# Antibody mutations at the surface of a DUF2384 protein

A tyrosine on one of the target's helices lies where the heavy and light chains of an antibody Fv meet, with acidic side chains and a loop arginine nearby. The target is a DUF2384 domain-containing protein from Cytophagales. All structures and outcomes here come from computation, and none from experiment.

Target sequence: MTVRMVNERLGGYGVLKHAVNNSFDLALLAEKGIPKAAIQHLADSAGIDAREIIALLPVTPRNLLRYDETDLLSNVVSDHLIALADLFAVGTRVLGNEYFLDWLHREILALGNEKPIHYLRTHAGIDLVKTELGRMEHGIFA

Starting antibody: VH: QVQLVQSGAEVKKPGASVKVSCKAFGYTFTKYSIHWVRQAPGQGLEWVGWISDNGVLANYAQKFQGRVTMTRDTSISTAYMELSRLRSDDTAVYYCARNIFGNRGLAIWGQGTMVTVSS VL: DIQMTQSPSSVSASVGDRVTIACRASESISNYLNWYQQRPGKAPQLLIYAASTLQSGVPSRFSGSGSGTDFTLTINSLQPEDFATYYCQQDQGFRFTFGGGTKLEIK

Predicted starting complex, target first:
Amino acid sequence: MTVRMVNERLGGYGVLKHAVNNSFDLALLAEKGIPKAAIQHLADSAGIDAREIIALLPVTPRNLLRYDETDLLSNVVSDHLIALADLFAVGTRVLGNEYFLDWLHREILALGNEKPIHYLRTHAGIDLVKTELGRMEHGIFA
Amino acid sequence: QVQLVQSGAEVKKPGASVKVSCKAFGYTFTKYSIHWVRQAPGQGLEWVGWISDNGVLANYAQKFQGRVTMTRDTSISTAYMELSRLRSDDTAVYYCARNIFGNRGLAIWGQGTMVTVSS
Amino acid sequence: DIQMTQSPSSVSASVGDRVTIACRASESISNYLNWYQQRPGKAPQLLIYAASTLQSGVPSRFSGSGSGTDFTLTINSLQPEDFATYYCQQDQGFRFTFGGGTKLEIK
């Protein structure tokens, strides 16, 4: 987990209102809850429509409309948002910005000929996609 | 406006190395990756490899693994392909190319660099 | 790596003819296939991407079709400038591969 990059993708201190310098800070933030505004910050930093990020979260879009931008998301939703931020940081580091976005939205043979973004509603799916990015980074291509 | 301009032709002996440059104009170099494609005289197109927009990842066709290195220098908007331990069957025109926005099709091509390997 | 097989390797045709070139992938590549035209002494030019989408500036007499493993480039009403070599190329995999090419010659 790249703590600094995750912090920046979620909006940093200005949004999170807590210093995030290590994995312990990030764990405490997940338990306390992350402001709704962090969703838009992640979307902006990834170049992805916020509605597409919301579709990956364990919360209904209707329920989310009841939140103000500073309202804290549940710890389950917050934990998932952190996992997405970490994945996007890894993917951008490995593939670069443009190629990672294209890669997320096209069928990948090594991922059962499915789009990587379709796996991102669960931690198991996020881990599957991170593993494939790791194989690409180390020159092992399936 | 958008163009890729490559270094001039090279003549090399077997066992030497060659480094071909590809300078980008008219677009933000750091937002796009660069591909390299070669064509031996009278032969078809062969993909050599690719380097990511941030230069962290390069991926090469299997036959070039261990002999090719792709790099980029963002300060001068230039990509490089270096091929080592040259053989006579490496004689080819080497192209750099960039994808067009929103797809992987290679729409922007350099003019090509002829590399001749002869004893 | 995914192998691309083009057929025929060459074809002779007359101005005004309709020509069809086939490309087959060794495994499914969905619609991640591109077609290129290369005139003698020139760099290749992208004609079609995503199997069937015409690149900007390409004449409408060119069309592409297919998905999965079997793909076709069609040139309707062949013009003198269309006599060139045509390549298919898959971009499904992390490593791209080209077909062997089809040389289109004037009869």

Numbering runs sequentially along each chain and follows no antibody scheme. Antibody residues are marked heavy or light.

## Step 1. Heavy N54L

Heavy N54, in CDR-H2, hydrogen-bonds to the backbone of target T92 and R93. Is the heavy N54L variant predicted to bind better, worse or the same as the starting design?

Worse. The variant cannot be placed on the target with confidence. Leucine's side chain forms no hydrogen bonds, which probably accounts for the loss.

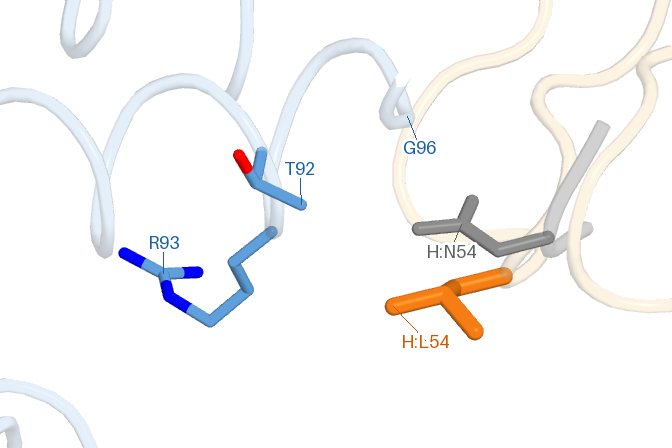
Heavy N54L beside target T92, R93 and G96, with the old side chain gray, the new one orange and target residues blue. These views use one predicted model apiece and draw its polar contacts as dashes; a bond that most other predictions lack is treated as absent in the text.

## Step 2. Light S30N

Light S30, in CDR-L1, only grazes target E107. Which way does the predicted affinity move with light S30N?

Upward, and the mutation is kept. The asparagine hydrogen-bonds to target N113, probably because it reaches farther than serine. Light Q92 also settles against target L109, and light F94 against target I140.

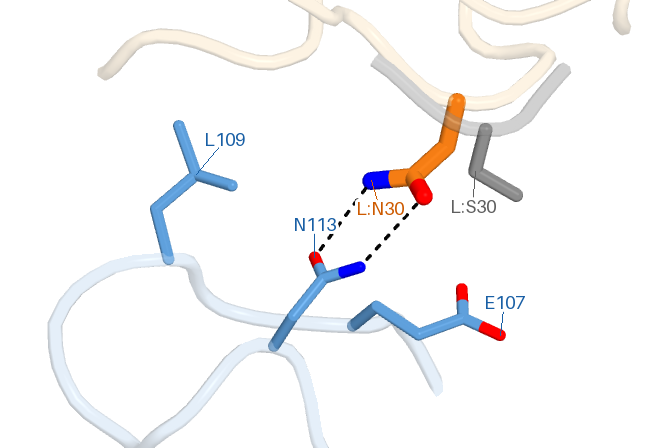
Light S30N with target E107, L109 and N113.

## Step 3. Heavy D53Q

Heavy D53, in CDR-H2, rests against target G96 and N97 and hydrogen-bonds to the backbone of target N97 and E98. Is heavy D53Q expected to give a poorer binder than the best design so far?

Yes, a far poorer one. No reliable bound arrangement emerges. A short carboxylate suits backbone NH groups, and the longer, neutral glutamine probably cannot reproduce that fit.

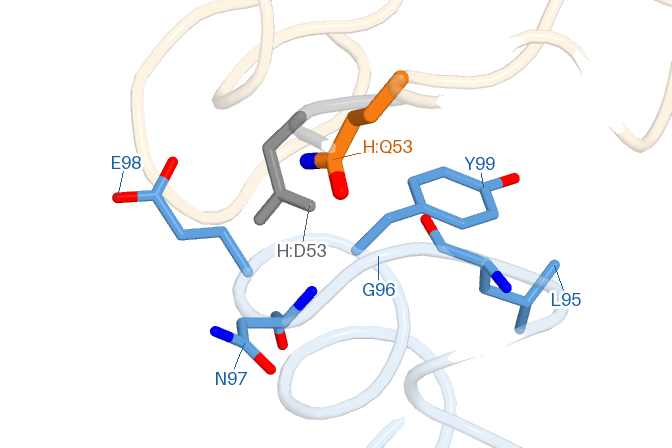
Heavy D53Q beside the target stretch from L95 to Y99.

## Step 4. Heavy N54S

Heavy N54 now hydrogen-bonds to the backbone of target T92. If heavy N54S goes in, is the modelled complex more or less stable?

Less stable. Serine holds no lasting contact, although heavy L57 gains one with target L95. With leucine also falling short, the position seems to need both polarity and reach.

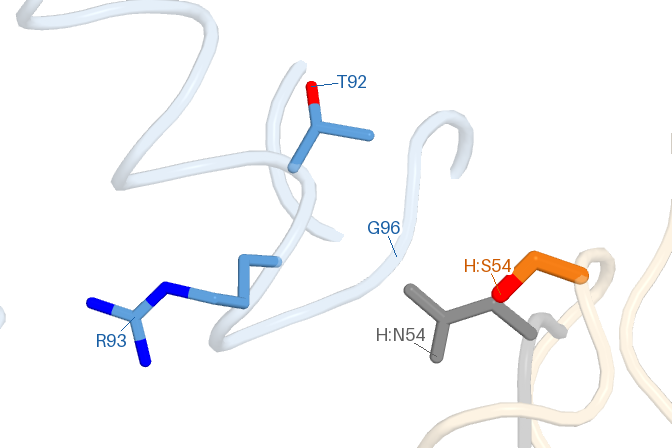
Heavy N54S with target T92, R93 and G96.

## Step 5. Light S28V and light Y32W

In CDR-L1, light S28 brushes target L109, while light Y32 lies against target R106 and hydrogen-bonds to the side chain and backbone of target E107. With light S28V and Y32W together, is predicted binding better, worse or the same?

Worse. Valine still only brushes target L109, and light Q92 loses its contact there. Tryptophan stays against target R106 but drops the bonds to target E107. The missing hydroxyl is a plausible cause, though neither mutation is tested alone.

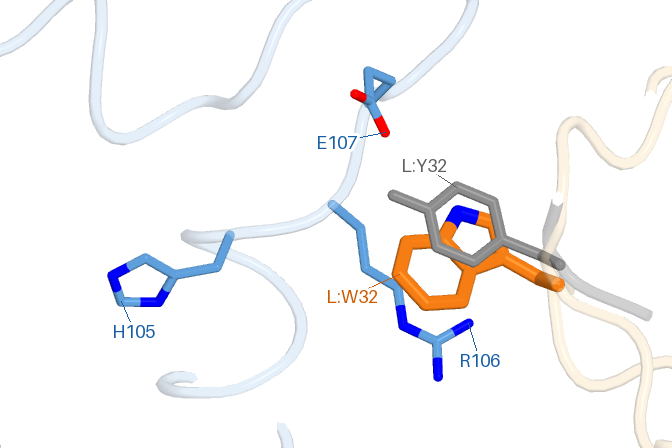
Light Y32W with target H105, R106 and E107.

## Step 6. Heavy R104F

Heavy R104, in CDR-H3, forms a salt bridge with target D102 and a hydrogen bond with target Y99. It also leans on that tyrosine and on the like-charged target R106. Where does heavy R104F take the computed affinity?

Sharply downward. The model finds no dependable placement. Losing the salt bridge and hydrogen bond probably outweighs any relief from charge repulsion.

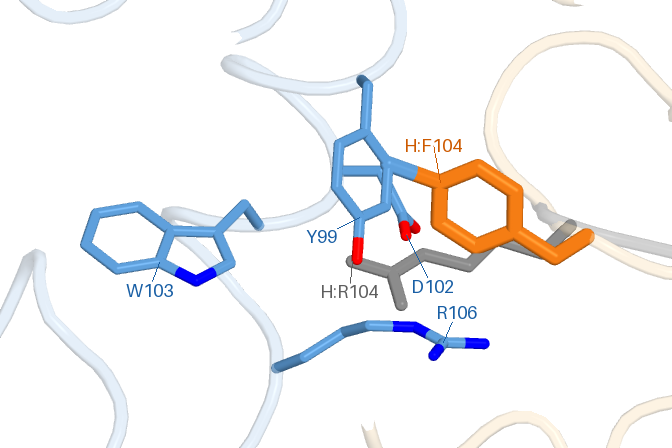
Heavy R104F with target Y99, D102, W103 and R106.

## Step 7. Heavy W50I

Heavy W50, in CDR-H2, presses against target Y99. Is the heavy W50I variant predicted to be a poorer binder than the best design so far?

No, a roughly equivalent one, and tryptophan stays. Isoleucine meets the same tyrosine, suggesting that a smaller hydrophobic side chain can serve here.

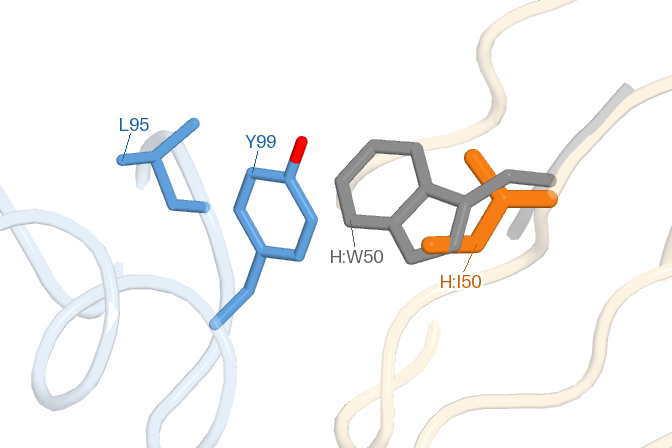
Heavy W50I with target L95 and Y99.

## Step 8. Heavy L57I and light F94M

Heavy L57, in CDR-H2, touches target V94 and I140. Light F94, in CDR-L3, sits against target L95, Y99, M136 and I140. Would heavy L57I with light F94M make the modelled complex more or less stable?

About equally stable, so neither is kept. Isoleucine shifts to target L95 and F141, methionine retains only target M136, and light Q92 leaves target L109. The new hydrophobic contacts may offset those lost.

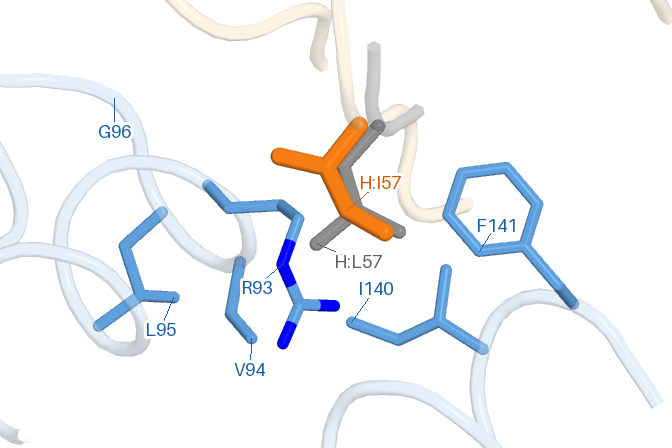
Heavy L57I with target R93 through G96, I140 and F141.

## Step 9. Heavy V56F and heavy N99S

Heavy V56, in CDR-H2, scarcely reaches target R93, and heavy N99, in CDR-H3, hydrogen-bonds to target E98. Is the variant with heavy V56F and N99S expected to bind better, worse or the same?

Better, and both are carried forward. Phenylalanine lies across target R93 and V94, while serine has no persistent contact. Heavy N103 replaces heavy R104 in packing against target Y99. The ring's larger surface may help, but the effects of the two mutations cannot be separated.

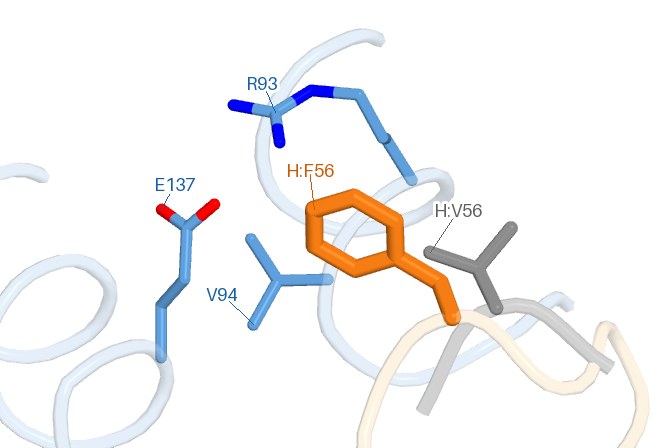
Heavy V56F with target R93, V94 and E137.

## Step 10. Heavy G102N and heavy R104W

In CDR-H3, heavy G102 skims target E98, Y99, D102 and R106. Heavy R104 rests against target D102 and R106, salt-bridged to the aspartate. Which way does the predicted affinity move with heavy G102N and R104W?

Far downward, with no trustworthy bound structure. Tryptophan cannot form the salt bridge, and asparagine may crowd the space where glycine fits. Either or both could be responsible.

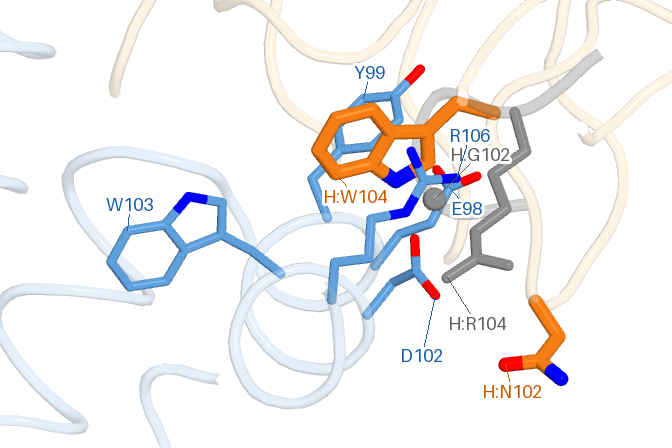
Heavy R104W and G102N with target E98, Y99, D102, W103 and R106.

## Step 11. Heavy R104K

Heavy R104K preserves the positive charge that pairs with target D102. Is this variant predicted to be a poorer binder than the best design so far?

Yes, a poorer binder. Lysine makes no sustained contact. Heavy F56 leaves target R93 and light Q92 leaves target L109, although heavy S33 picks up target E98 and Y99. Charge alone seems insufficient without arginine's reach and flat guanidinium group.

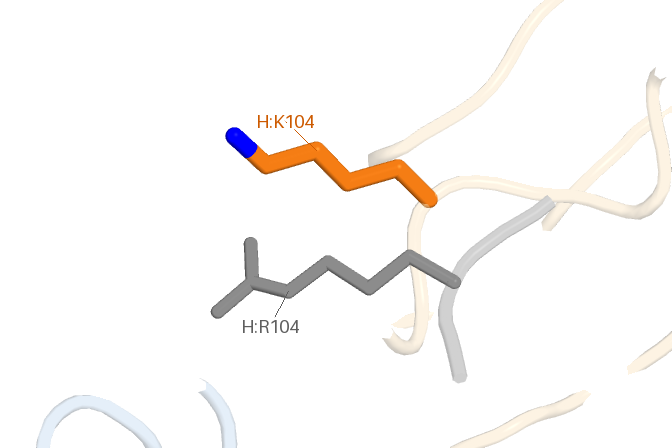
Heavy R104K, with the old binder laid onto the new pose and no target residue near enough to draw.

## Step 12. Heavy F101R

Heavy F101, in CDR-H3, lies against target D102. If heavy F101R goes in, is the computed complex more or less stable?

About equally stable, and phenylalanine stays. Arginine finds no regular partner, and heavy N103 and light Q92 lose contacts. Heavy S33 engages target E98 and Y99, which may compensate.

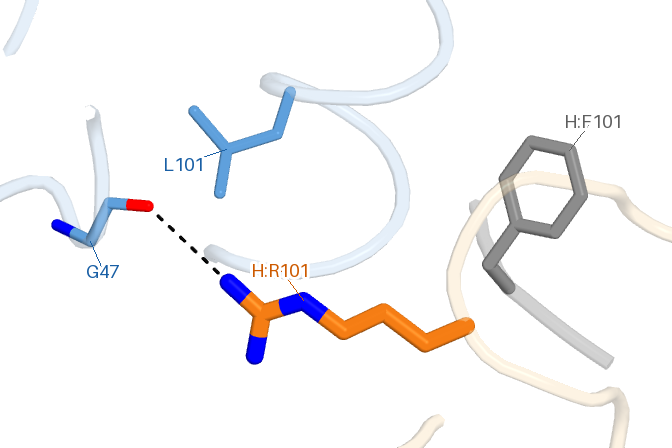
Heavy F101R with target G47 and L101, the old binder laid onto the new pose.

## Step 13. Heavy L57N

Heavy L57 now touches target V94 and E137. Is heavy L57N predicted to make binding better, worse or the same?

Better, and it is kept. Asparagine stays against target V94 and hydrogen-bonds to its backbone, which neither leucine's nor isoleucine's side chain can do. That bond may help seat the loops, since heavy D53 and N54 gain contacts with target N97, and the heavy G102 backbone bonds to target R106. Light Q92 loses its contacts with target E107 and L109.

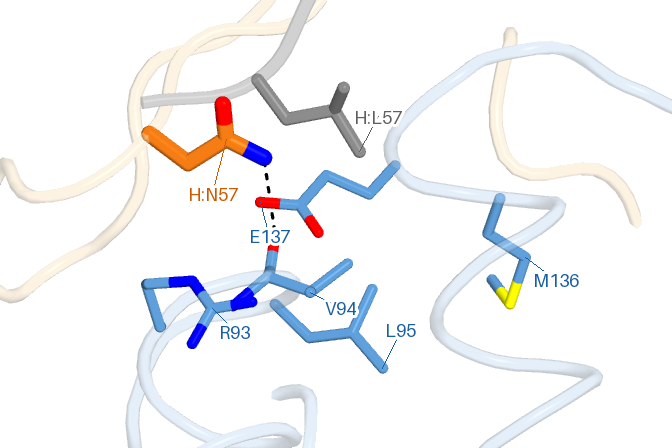
Heavy L57N with target R93, V94, L95, M136 and E137.

## Step 14. Heavy N103E and heavy R104F

In CDR-H3, heavy N103 rests on target Y99, and heavy R104 pairs with target D102. Are heavy N103E and R104F together expected to give a poorer binder than the best design so far?

Yes, a much poorer one. Phenylalanine touches target D102 and R106 without a salt bridge, and glutamate has no stable contact. Heavy N54 and G102 lose hydrogen bonds, while heavy S33 and H35 gain some. The result echoes heavy R104F alone, leaving glutamate's share unclear.

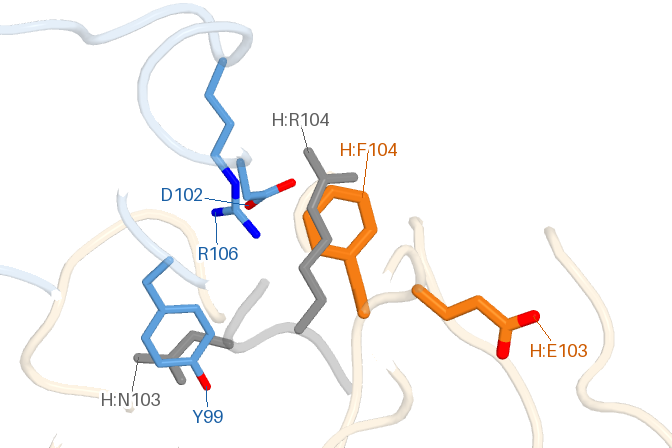
Heavy R104F and N103E with target Y99, D102 and R106.

## Step 15. Heavy G102D and light G93N

The heavy G102 backbone hydrogen-bonds to target E98 and R106, while light G93, in CDR-L3, just grazes target Y99. Would heavy G102D with light G93N make the modelled complex more or less stable?

Less stable. The backbone bonds disappear, the new aspartate only brushes target D102, and the asparagine finds no lasting partner. Heavy N54 and N103 lose contacts as heavy S33 and H35 gain them. An added acid may be repelled by this acidic patch, though neither mutation is isolated.

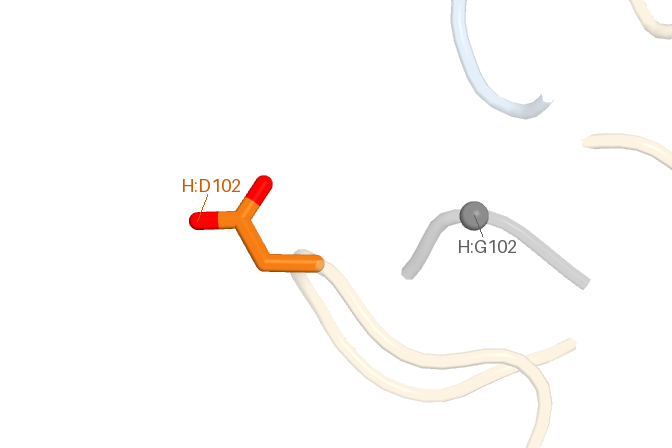
Heavy G102D, with the old binder laid onto the new pose and no target residue close enough to show.

## The best design

The design from step 13 ranks highest, carrying light S30N and heavy V56F, L57N and N99S. It is predicted to bind far better than the start, and its modelled interface is moderately confident.

Final sequence: VH: QVQLVQSGAEVKKPGASVKVSCKAFGYTFTKYSIHWVRQAPGQGLEWVGWISDNGFNANYAQKFQGRVTMTRDTSISTAYMELSRLRSDDTAVYYCARSIFGNRGLAIWGQGTMVTVSS VL: DIQMTQSPSSVSASVGDRVTIACRASESINNYLNWYQQRPGKAPQLLIYAASTLQSGVPSRFSGSGSGTDFTLTINSLQPEDFATYYCQQDQGFRFTFGGGTKLEIK

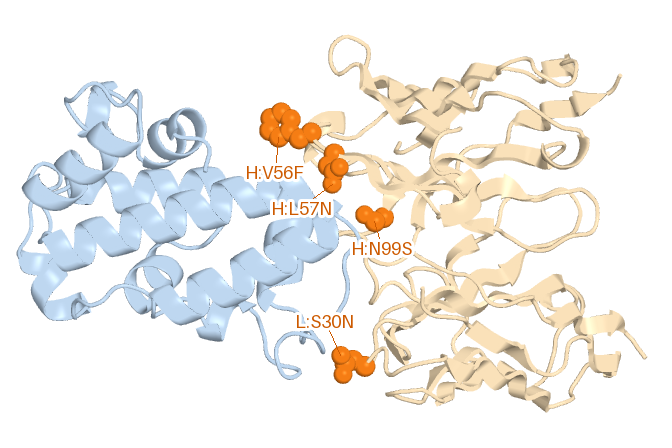
The whole final complex, with the target pale blue, the binder pale orange and side chains that differ from the start as orange spheres.

## What does this target want from a binder?

The predictions most strongly favor arginine at heavy 104, paired with target D102, and aspartate at heavy 53, against the backbone of target N97 and E98. They also favor asparagine wherever its amide reaches a partner: heavy 54 and 57 at the backbone of target T92 and V94, and light 30 at target N113.

Paired mutations give less certain support to phenylalanine at heavy 56 together with serine at heavy 99, to glycine at heavy 102, and to tyrosine at light 32. Hydrophobic side chains at heavy 50 and light 94 cover the patch around target L95, Y99 and M136, with some apparent freedom of shape.

The predictions disfavor aromatics or lysine at heavy 104, glutamine at heavy 53, and leucine or serine at heavy 54. At these polar anchors, a side chain seems to need the matching length as well as the matching chemistry.